# Antibody Fv mutations against a DUF3892 domain-containing protein

The target was a DUF3892 domain-containing protein from the Bacteroidota/Chlorobiota group: MAEYRISGVWKNSDGVITAYAFHTVTGPNKLTRAQKKTKAEAIATVELKGNHTITWLWNYKTSRFELGEKVTVVGTGNNKYLRSNPDNQLTDNLGHLINFDWIAP

Starting Fv, with heavy and light chains each numbered sequentially: VH: QVQLQQSAAELARPGASVKMSCKASGYNFIIDPLHWVKQRPGQGLEWIGYIFALVEFIEYNQNFKDKTTLTADKSSSTAYMQLNSLTSEDSAVYYCARFDPRYGLDYWGQGTLVTVSA VL: DIVLTQSPASLAVSLGQRATISCRASESLYRRGRVLFNWFQQTPGQPPKLLIYGASDLYSGVPARFSGSGSGTDFSLNIHPMEEDDTAMYFCQQAKKTPITFGGGTKLEIK

Predicted structure:
């Protein structure tokens, strides 16, 4: 059983998320540095039984991270994707995380 | 105004390690990535990698993954690069540079000269 | 890795004439409405200085005698009229993908 936080995303030319910035929880208030996971790696990590994944939101006004919402895998087969709002619209709430395409090419 | 102040020149022997610094001011060091570039005398520019201090994400050029270690101290707005197992091929000027989303590598430090000699 | 092939390696140009430096990328540098290609100038003992970003846009403080053109894979830097202060190394650079890569450089001198 492992606990993760997602802080940001990479997007392709069409604006589709292709990778995720993951942090592993290693203790009370302790996280690893961000590790880039491809979409396939992220899905495999989130859907593994016993794993628990939450968004980790940068608040620009307070300059602090805040815990966000639980991340789940939606869809089947090759149509799987990650979502942080499973009980509302079928929308990918992860697109508002830190966009790593703006930080480095 | 943006400034990147790099540490003084280093003279080292083969097999040693050196650690240099790049102190940022005049912009938000935490949310703008900091890149490192190598230039051997009379040669071109070779990208080493970057560090994004906010979440401590690091990406290395594969050619430098086993040679270099990038770190940052958010409280002092300072990035560090350590070079390990020095050889004569590591003798170069090493630059830090800020990456801006509009302009790219628009502000550069003055460079740190590393000389590796027996 | 995106390879940038810069030519010529060395160029001598008379004062007041036109200098043209070329750079070719191994793949298109277009991404999401932008061309991620830049030109840098480097004088001896100094760090590189950004001249042109987005293939054709002048960076702040750069004289209008510098111009960039091209799209896709083929790019040019033009300097007209050539002045003594323009003696330097010039590098092209792509910012579309990591590893960030640079052209091999062009040494530009007064003839």
């Amino acid at each position: 059983m492992a606990e993760y936080r997602i802080s940001g995303v990479w997007k392709n030319s069409d604006g589709v998320i292709t990778a995720y910035a993951f942090h592993t929880v290693t203790g009370p208030n302790k996280l690893t540095r961000a590790q880039k996971k491809t979409k396939a790696e992220a899905i495999a990590t989130v859907e593994l039984k016993g794993n628990h994944t939450i968004t980790w939101l940068w608040n620009y006004k307070t300059s602090r991270f805040e815990l966000g919402e639980k991340v789940t895998v939606v869809g089947t087969g090759n149509n799987k994707y990650l979502r942080s709002n499973p009980d509302n619209q079928l929308t990918d709430n992860l697109g508002h995380l830190i966009n790593f395409d703006w930080i480095a090419p | 105004q943006v400034q990147l102040q790099q540490s003084a020149a280093e003279l080292a022997r083969p097999g040693a390690s050196v650690k240099m610094s790049c102190k940022a001011s005049g912009y938000n060091f935490i949310i703008d990535p900091l890149h490192w570039v190598k230039q051997r005398p009379g040669q071109g520019l070779e990208w080493i990698g970057y560090i994004f201090a906010l979440v401590e994400f690091i990406e290395y050029n594969q050619n430098f993954k086993d040679k270099t270690t990038l770190t940052a101290d958010k409280s002092s707005s300072t990035a560090y690069m350590q070079l390990n197992s020095l050889t004569s091929e590591d003798s170069a000027v090493y630059y830090c540079a800020r990456f801006d989303p509009r302009y790219g590598l628009d502000y550069w430090g003055q460079g740190t000269l590393v000389t590796v000699s027996a | 890795d995106i390879v940038l092939t810069q030519s010529p390696a060395s160029l001598a140009v008379s004062l007041g004439q036109r200098a043209t430096i070329s750079c070719r990328a191994s793949e298109s540098l277009y991404r999401r409405g932008r061309v991620l290609f830049n030109w840098f100038q480097q004088t001896p003992g100094q760090p590189p200085k950004l001249l042109i970003y987005g293939a054709s846009d002048l960076y702040s403080g750069v004289p209008a005698r510098f111009s960039g053109s091209g799209s896709g894979t083929d790019f040019s830097l033009n300097i007209h009229p050539m002045e003594e202060d323009d003696t330097a190394m010039y590098f092209c650079q792509q910012a579309k993908k990591t590893p960030i890569t640079f052209g091999g450089g062009t040494k530009l001198e007064i003839k």

All structures and binding changes described here were computational predictions, not experimental observations.

## Step 1: heavy I31F

Heavy I31F seemed to leave predicted affinity far below that of the starting design, which served as the reference. Heavy I31 had made no steady target contact, and the variant could not be placed on the target reliably, so the contacts did not explain the loss.

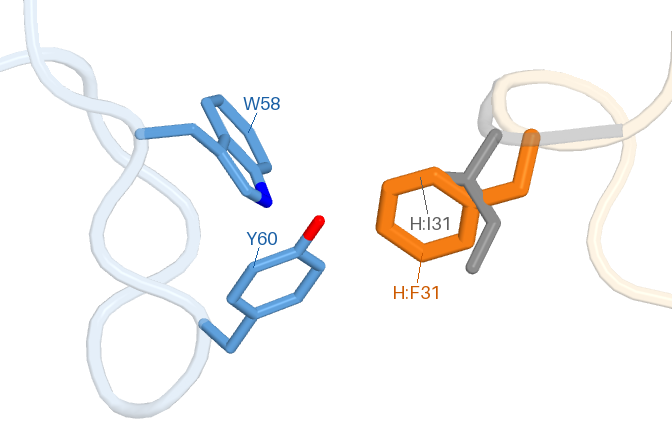
Heavy I31F near target W58 and Y60, with the old side chain in gray, the new one in orange and target residues in blue. Each close-up shows one of several predicted models, with close polar atoms joined by dashes; the text counts only contacts that most of the models share.

## Step 2: heavy Y50D/F52Y/L54N/F99A

The heavy Y50D/F52Y/L54N/F99A variant's engagement with the target was predicted to fade sharply. In the reference, heavy F52 lay against target I98 and F100, heavy L54 against target W58 and F65, and heavy F99 against target I103 and P105. Heavy Y50 grazed target I103. The variant had no dependable pose. Polar or smaller side chains probably suited this hydrophobic surface poorly, though no single mutation could be blamed.

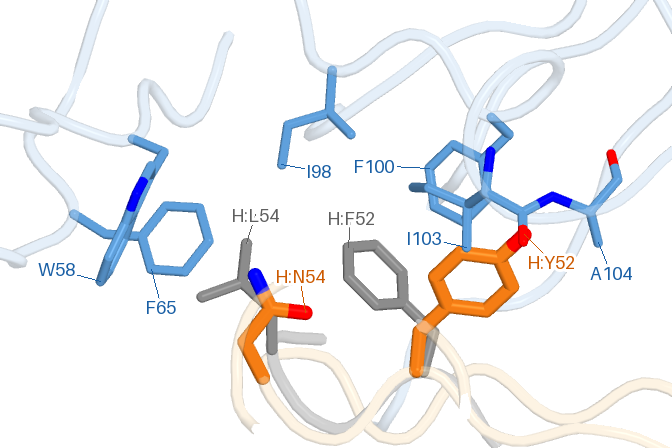
Heavy L54N and F52Y, laid onto the reference pose, with target W58, F65, I98 and F100.

## Step 3: heavy L54Y/E56L/F57Y

Here is what heavy L54Y/E56L/F57Y did to the binder: it greatly lowered predicted affinity. All three positions were in CDR-H2, where L54 had met target W58 and F65, E56 target R33, and F57 target W10, A34, K36 and F100. No convincing binding mode emerged. The tyrosines may have crowded the site or buried unpaired hydroxyls, but their effects were not separated from that of heavy E56L.

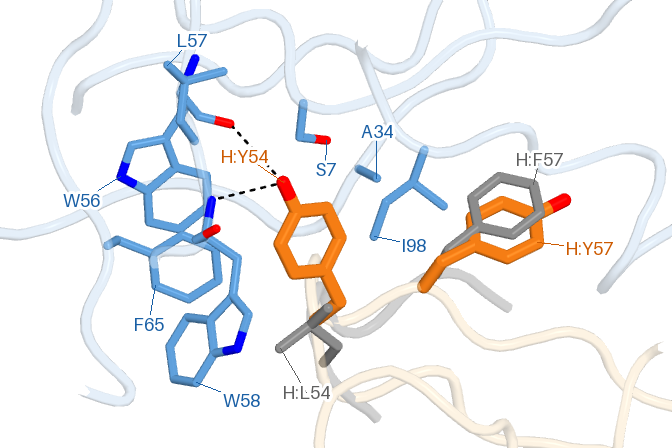
Heavy F57Y and L54Y with target A34, W58, F65 and I98.

## Step 4: heavy Y50D, light A95S/I100G

What heavy Y50D with light A95S/I100G did to modelled binding, relative to the reference, was reduce it. Heavy Y50 had only brushed target I103, and neither CDR-L3 residue had touched the target consistently. With the variant's placement uncertain, these sparse contacts offered little explanation.

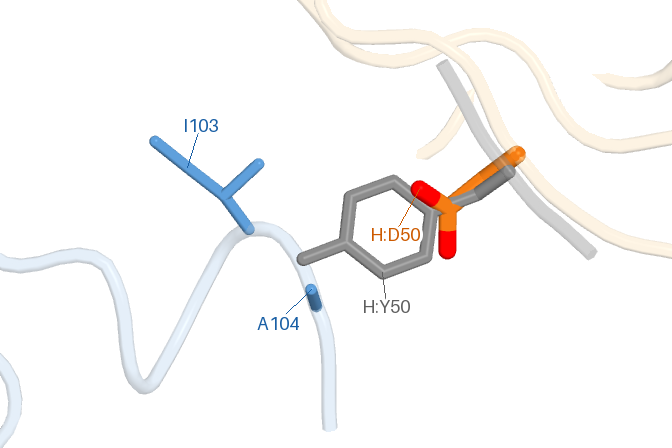
Heavy Y50D beside target I103 and A104.

## Step 5: heavy F57Q/P101Q

Following heavy F57Q/P101Q, the complex showed severely impaired binding in the prediction. Heavy F57 had covered the patch around target W10 and F100, while heavy P101 in CDR-H3 had scarcely reached target W102. The new contacts could not be assigned. Polar glutamine was plausibly a poor substitute for a ring among aromatic neighbours, although either mutation could have contributed.

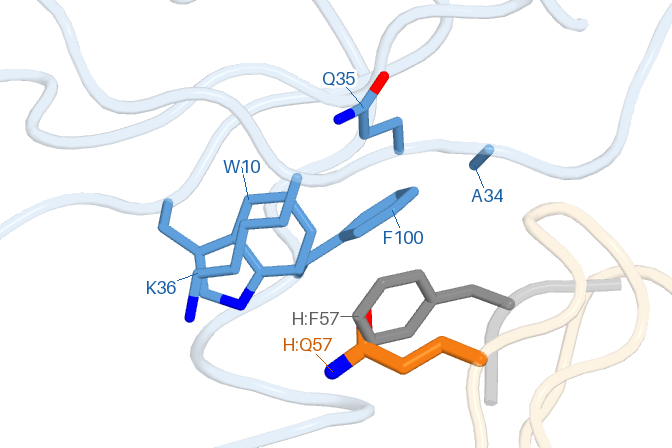
Heavy F57Q with target W10, A34, Q35, K36 and F100.

## Step 6: heavy F52P, light A95G

The binder bearing heavy F52P and light A95G was predicted to underperform the reference by a wide margin. It lacked the ring that had rested on target I98 and F100, and had no reliable pose. Light A95 had made no lasting contact. Proline restricts a backbone and glycine loosens it, so altered loop shapes may have added to the lost packing.

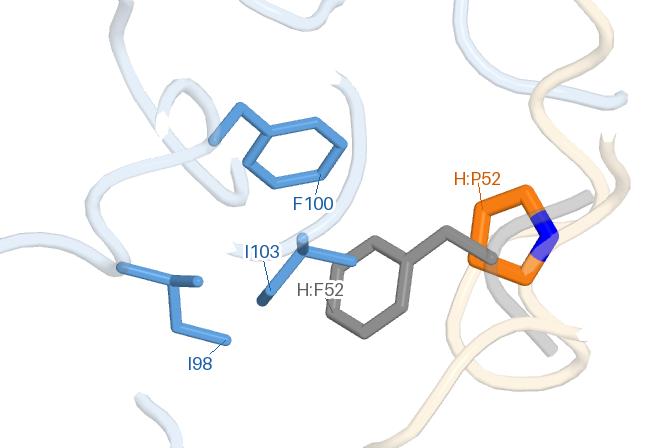
Heavy F52P with target I98, F100 and I103.

## Step 7: heavy F57L

Heavy F57L appeared to leave computed affinity much lower. The phenylalanine had touched target W10, A34, K36 and F100, whereas the leucine variant could not be positioned with confidence. Hydrophobicity alone seemed insufficient in this reference, perhaps because spanning the patch took a broad ring.

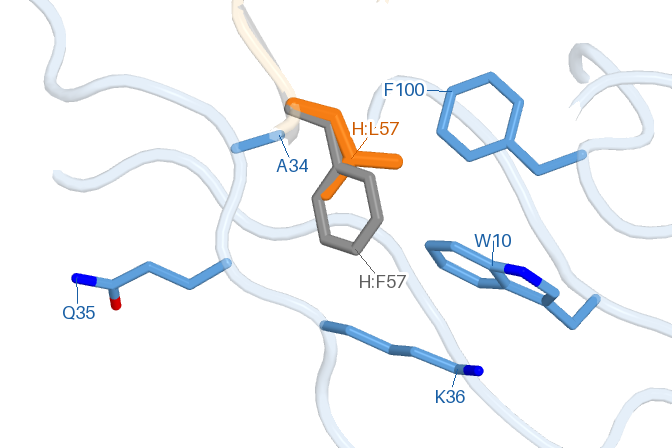
Heavy F57L with target W10, A34, Q35, K36 and F100.

## Step 8: heavy F52G/V55Y, light A95T

With heavy F52G/V55Y and light A95T, engagement was expected to fade steeply. Heavy V55 had nestled among target H23, A34, F65 and F100, forming a backbone-to-backbone hydrogen bond with target A34. Tyrosine may have been too large there, while glycine removed the heavy F52 ring from target I98 and F100. Light A95 had no regular partner. Without a trustworthy pose or separate variants, the cause remained open.

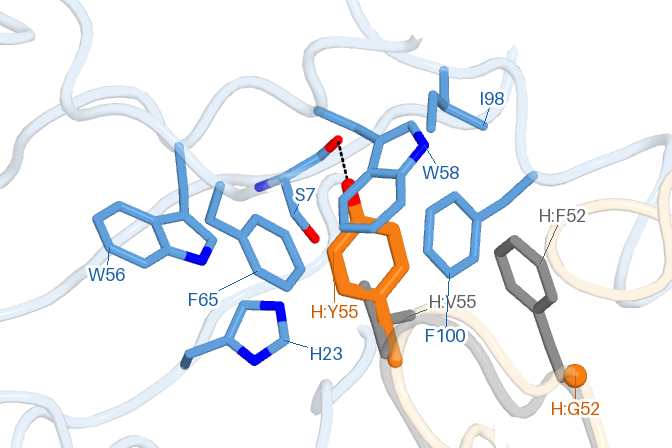
Heavy V55Y and F52G with target H23, W58, F65, I98 and F100.

## Step 9: light T98L

Here is what light T98L did: it raised predicted affinity. The threonine in CDR-L3 had made no steady contact, but leucine reached P105, the target's last residue. A longer nonpolar side chain probably helped by covering the proline ring. This variant replaced the starting design as the reference.

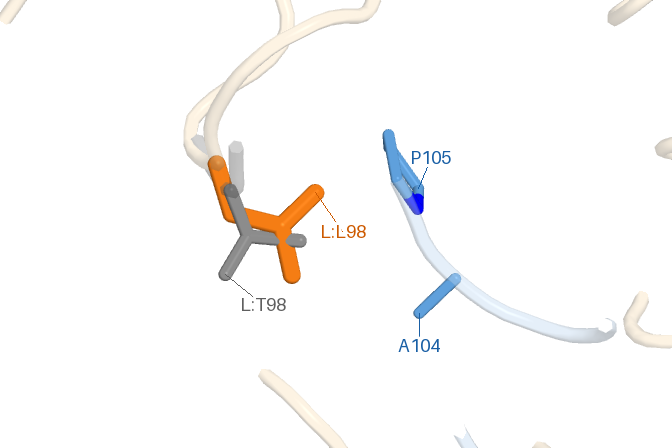
Light T98L beside target A104 and P105.

## Step 10: heavy F57V

What heavy F57V did to predicted binding, relative to the new reference, was reduce it greatly. No well-defined pose was obtained. Valine was probably too short to replace the ring's contacts with target W10, A34, K36 and F100.

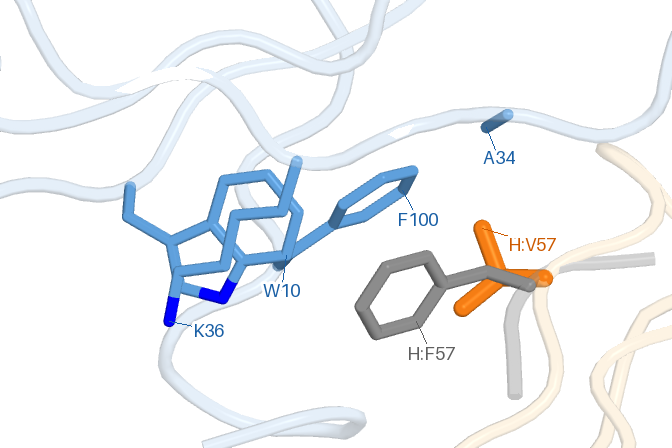
Heavy F57V with target W10, A34, K36 and F100.

## Step 11: heavy V55I

Following heavy V55I, the modelled complex showed impaired binding. Isoleucine kept the packing against target H23 and A34 and the backbone hydrogen bond to the latter, but touched target F100 where this reference's valine had touched target F65. The exchange suggested a snug site with little room for an extra carbon.

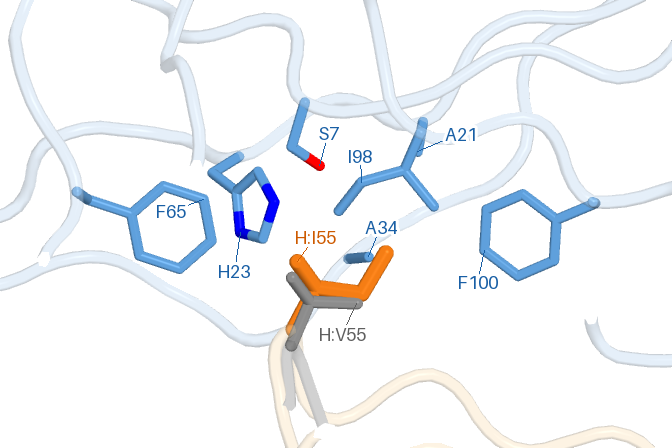
Heavy V55I among target H23, A34, F65 and F100.

## Step 12: heavy P101R, light F37L

The binder bearing heavy P101R and light F37L was predicted to outperform the reference. The arginine lay against target W102, as the proline had in this reference, and light position 37 had no steady contact before or after.

The pose shifted, however. Heavy I31 gained contact with target Y60, light R31 reached target S13, and heavy E59 formed a salt bridge with target K36. Heavy P33 left target I103, and light R32 lost its hydrogen bond to the target N12 backbone. The benefit may have come from this repositioning, and neither mutation could be credited alone. Both entered the reference.

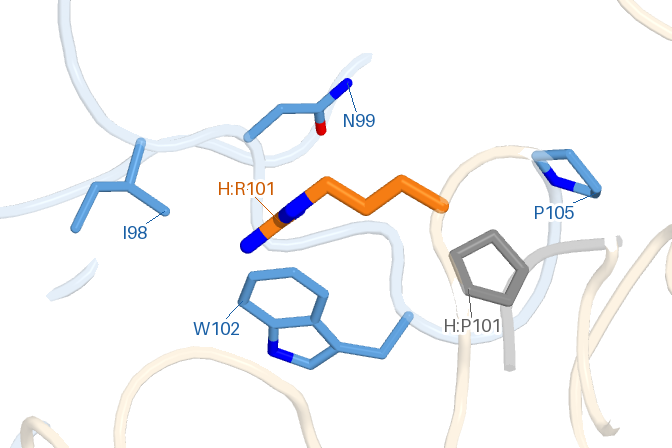
Heavy P101R with target I98, N99, W102 and P105.

## Step 13: heavy F57L

On the updated reference, heavy F57L seemed to leave predicted affinity far lower. Leucine still met target W10, A34 and F100 but no longer reached target K36. A contact gained between light L98 and target P105 apparently did not make up for the reduced coverage.

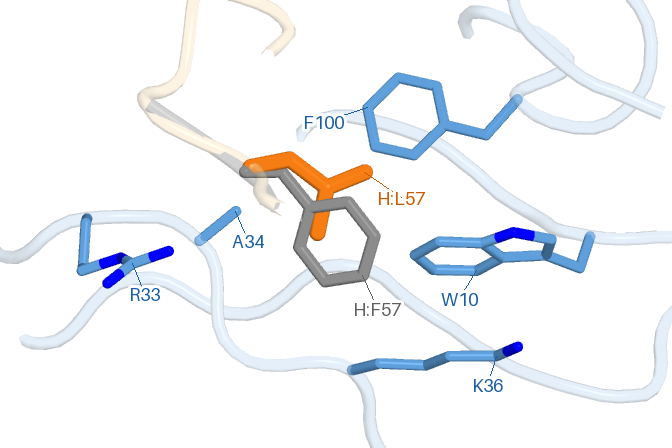
Heavy F57L with target W10, R33, A34, K36 and F100.

## Step 14: heavy F57V, light K97R

With heavy F57V and light K97R, computed engagement faded markedly. Valine retained target W10 and F100 but lost target A34 and K36, and heavy V55 also stopped packing against target A34. Light position 97 only skimmed target I103 with either side chain. New hydrogen bonds, from heavy Y50 to the target F100 backbone and from heavy E59 to target W10, seemed unable to offset the lost packing.

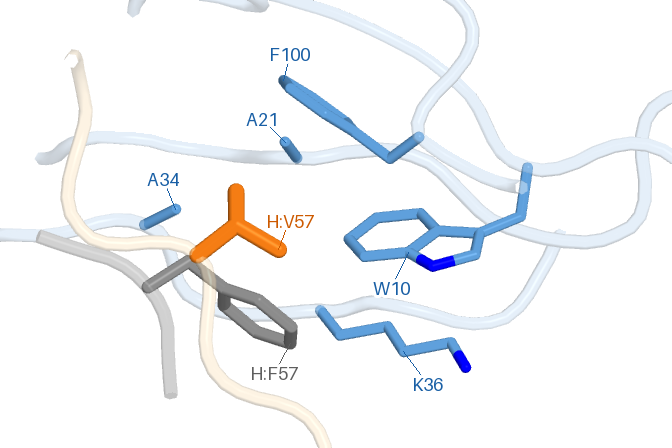
Heavy F57V with target W10, A21, A34, K36 and F100.

## Step 15: heavy I31F/P33T/F57L

Here is what heavy I31F/P33T/F57L did to the binder: it raised modelled affinity. In CDR-H1, F31 lay against target W58 and Y60, as isoleucine had. Heavy T33 traded the proline's contact with target W102 for packing against target A104 and a hydrogen bond to the target I103 backbone. Heavy L57 kept target W10 and A34, exchanging target K36 and F100 for Q35.

The pose moved, bringing heavy Y50 onto target A104 and P105, with a hydrogen bond to the latter's backbone. Heavy F52 lost target I98, heavy F99 lost target W102, and the heavy E59 salt bridge disappeared.

Heavy I31F and F57L had each been unfavorable alone in earlier references. Threonine, which can donate hydrogen bonds as proline cannot, may have supported a pose that accommodated them, but heavy P33T was never tested alone. All three mutations were carried forward.

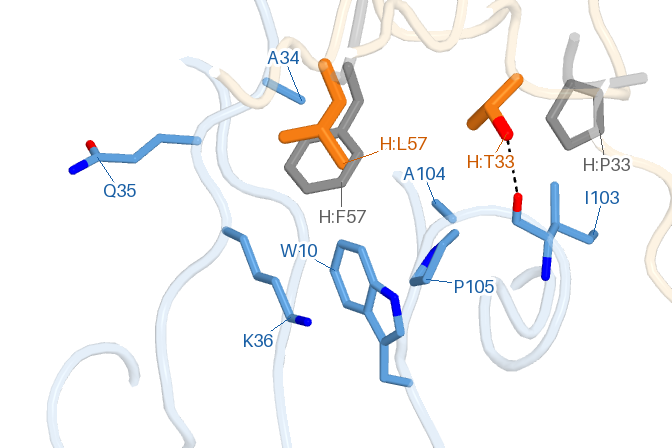
Heavy F57L and P33T with target W10, A34, Q35, I103, A104 and P105.

## Step 16: heavy L34M/E56D, light R32N/L36V

What heavy L34M/E56D with light R32N/L36V did to predicted binding was improve it. In CDR-L1, R32 had formed a salt bridge with target D101 and hydrogen bonds to the target K11 and N12 backbones. Asparagine gave these up, along with a contact to target S13, but hydrogen-bonded to target D101 and stayed against target N12 and W102.

Heavy D56 still touched target R33, light V36 still touched target W102, and heavy position 34 remained without a steady contact. Heavy Y50 gained a hydrogen bond to the target A104 backbone. The shorter interface side chains may have let the binder settle better, though no contribution was isolated. All four mutations joined the reference.

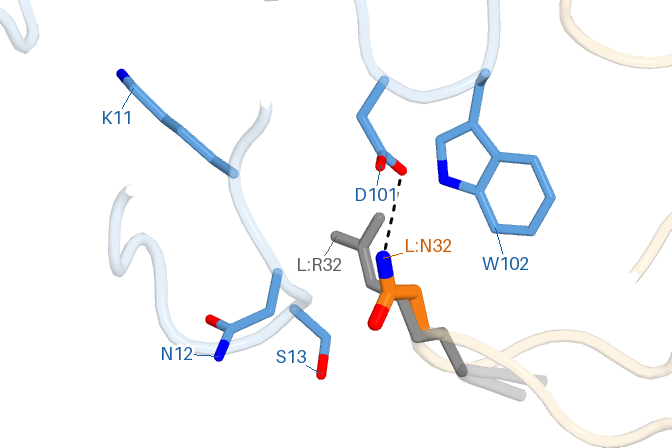
Light R32N with target K11, N12, S13, D101 and W102.

## Step 17: heavy E59D, light R34L

Following heavy E59D and light R34L, the complex showed impaired predicted binding. Heavy position 59 lost its glancing contact with target K36, while light L34 lay against target W102 as the arginine had. Heavy D56 gained a salt bridge and heavy L70 a backbone hydrogen bond, both with target R33, but heavy L54 left target F100. That lost packing, or the removal of a positive charge beside the tryptophan ring, may have outweighed the gains. Neither mutation was kept.

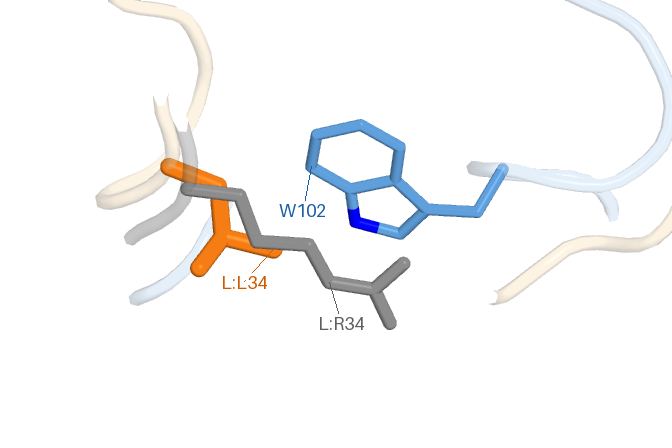
Light R34L beside target W102.

## The resulting design

The best design was that of step 16, carrying heavy I31F/P33T/L34M/E56D/F57L/P101R and light R32N/L36V/F37L/T98L. It had a confidently modelled interface and was predicted to bind far better than the starting Fv.

Final sequence: VH: QVQLQQSAAELARPGASVKMSCKASGYNFIFDTMHWVKQRPGQGLEWIGYIFALVDLIEYNQNFKDKTTLTADKSSSTAYMQLNSLTSEDSAVYYCARFDRRYGLDYWGQGTLVTVSA VL: DIVLTQSPASLAVSLGQRATISCRASESLYRNGRVVLNWFQQTPGQPPKLLIYGASDLYSGVPARFSGSGSGTDFSLNIHPMEEDDTAMYFCQQAKKLPITFGGGTKLEIK

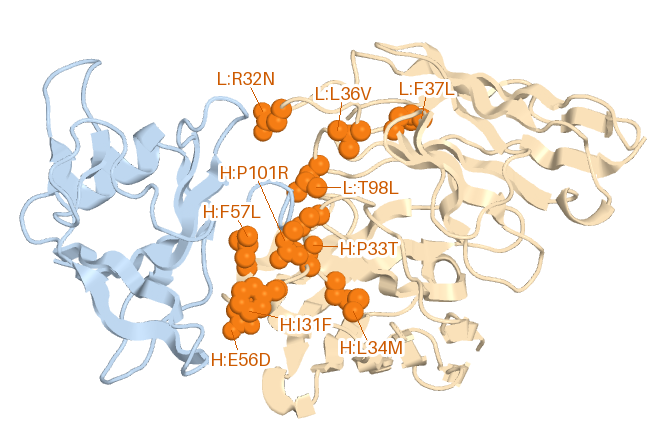
The whole final complex, with the target in pale blue, the binder in pale orange and side chains that differ from the start as orange spheres.

## What the predictions favored

The predictions favored a hydrophobic CDR-H2 at the core of the interface: heavy F52 against target F100, I103 and A104, heavy L54 against target W58, F65 and F100, and a compact heavy V55 with its backbone bonded to target A34. Nonpolar heavy I30 and F31 extended this surface over the target W58 and Y60 patch.

Along the target's C-terminal tail, the preferred designs combined packing with hydrogen bonds. Hydroxyl-bearing heavy T33 and Y50 bonded to the backbone of target I103 to P105, while hydrophobic heavy F99 and light L98 covered target P105. Heavy R101 and light R31, N32, R34 and V36 surrounded target W102, and light R31 and N32 gave target D101 a positive charge and a polar partner.

The predictions disfavored enlarging heavy V55, as well as combinations that removed the heavy F52 ring or made the hydrophobic core more polar. Shrinking heavy F57 on its own was consistently costly. Leucine there was favored only alongside heavy I31F/P33T, in a shifted pose with new backbone hydrogen bonds to the target's tail.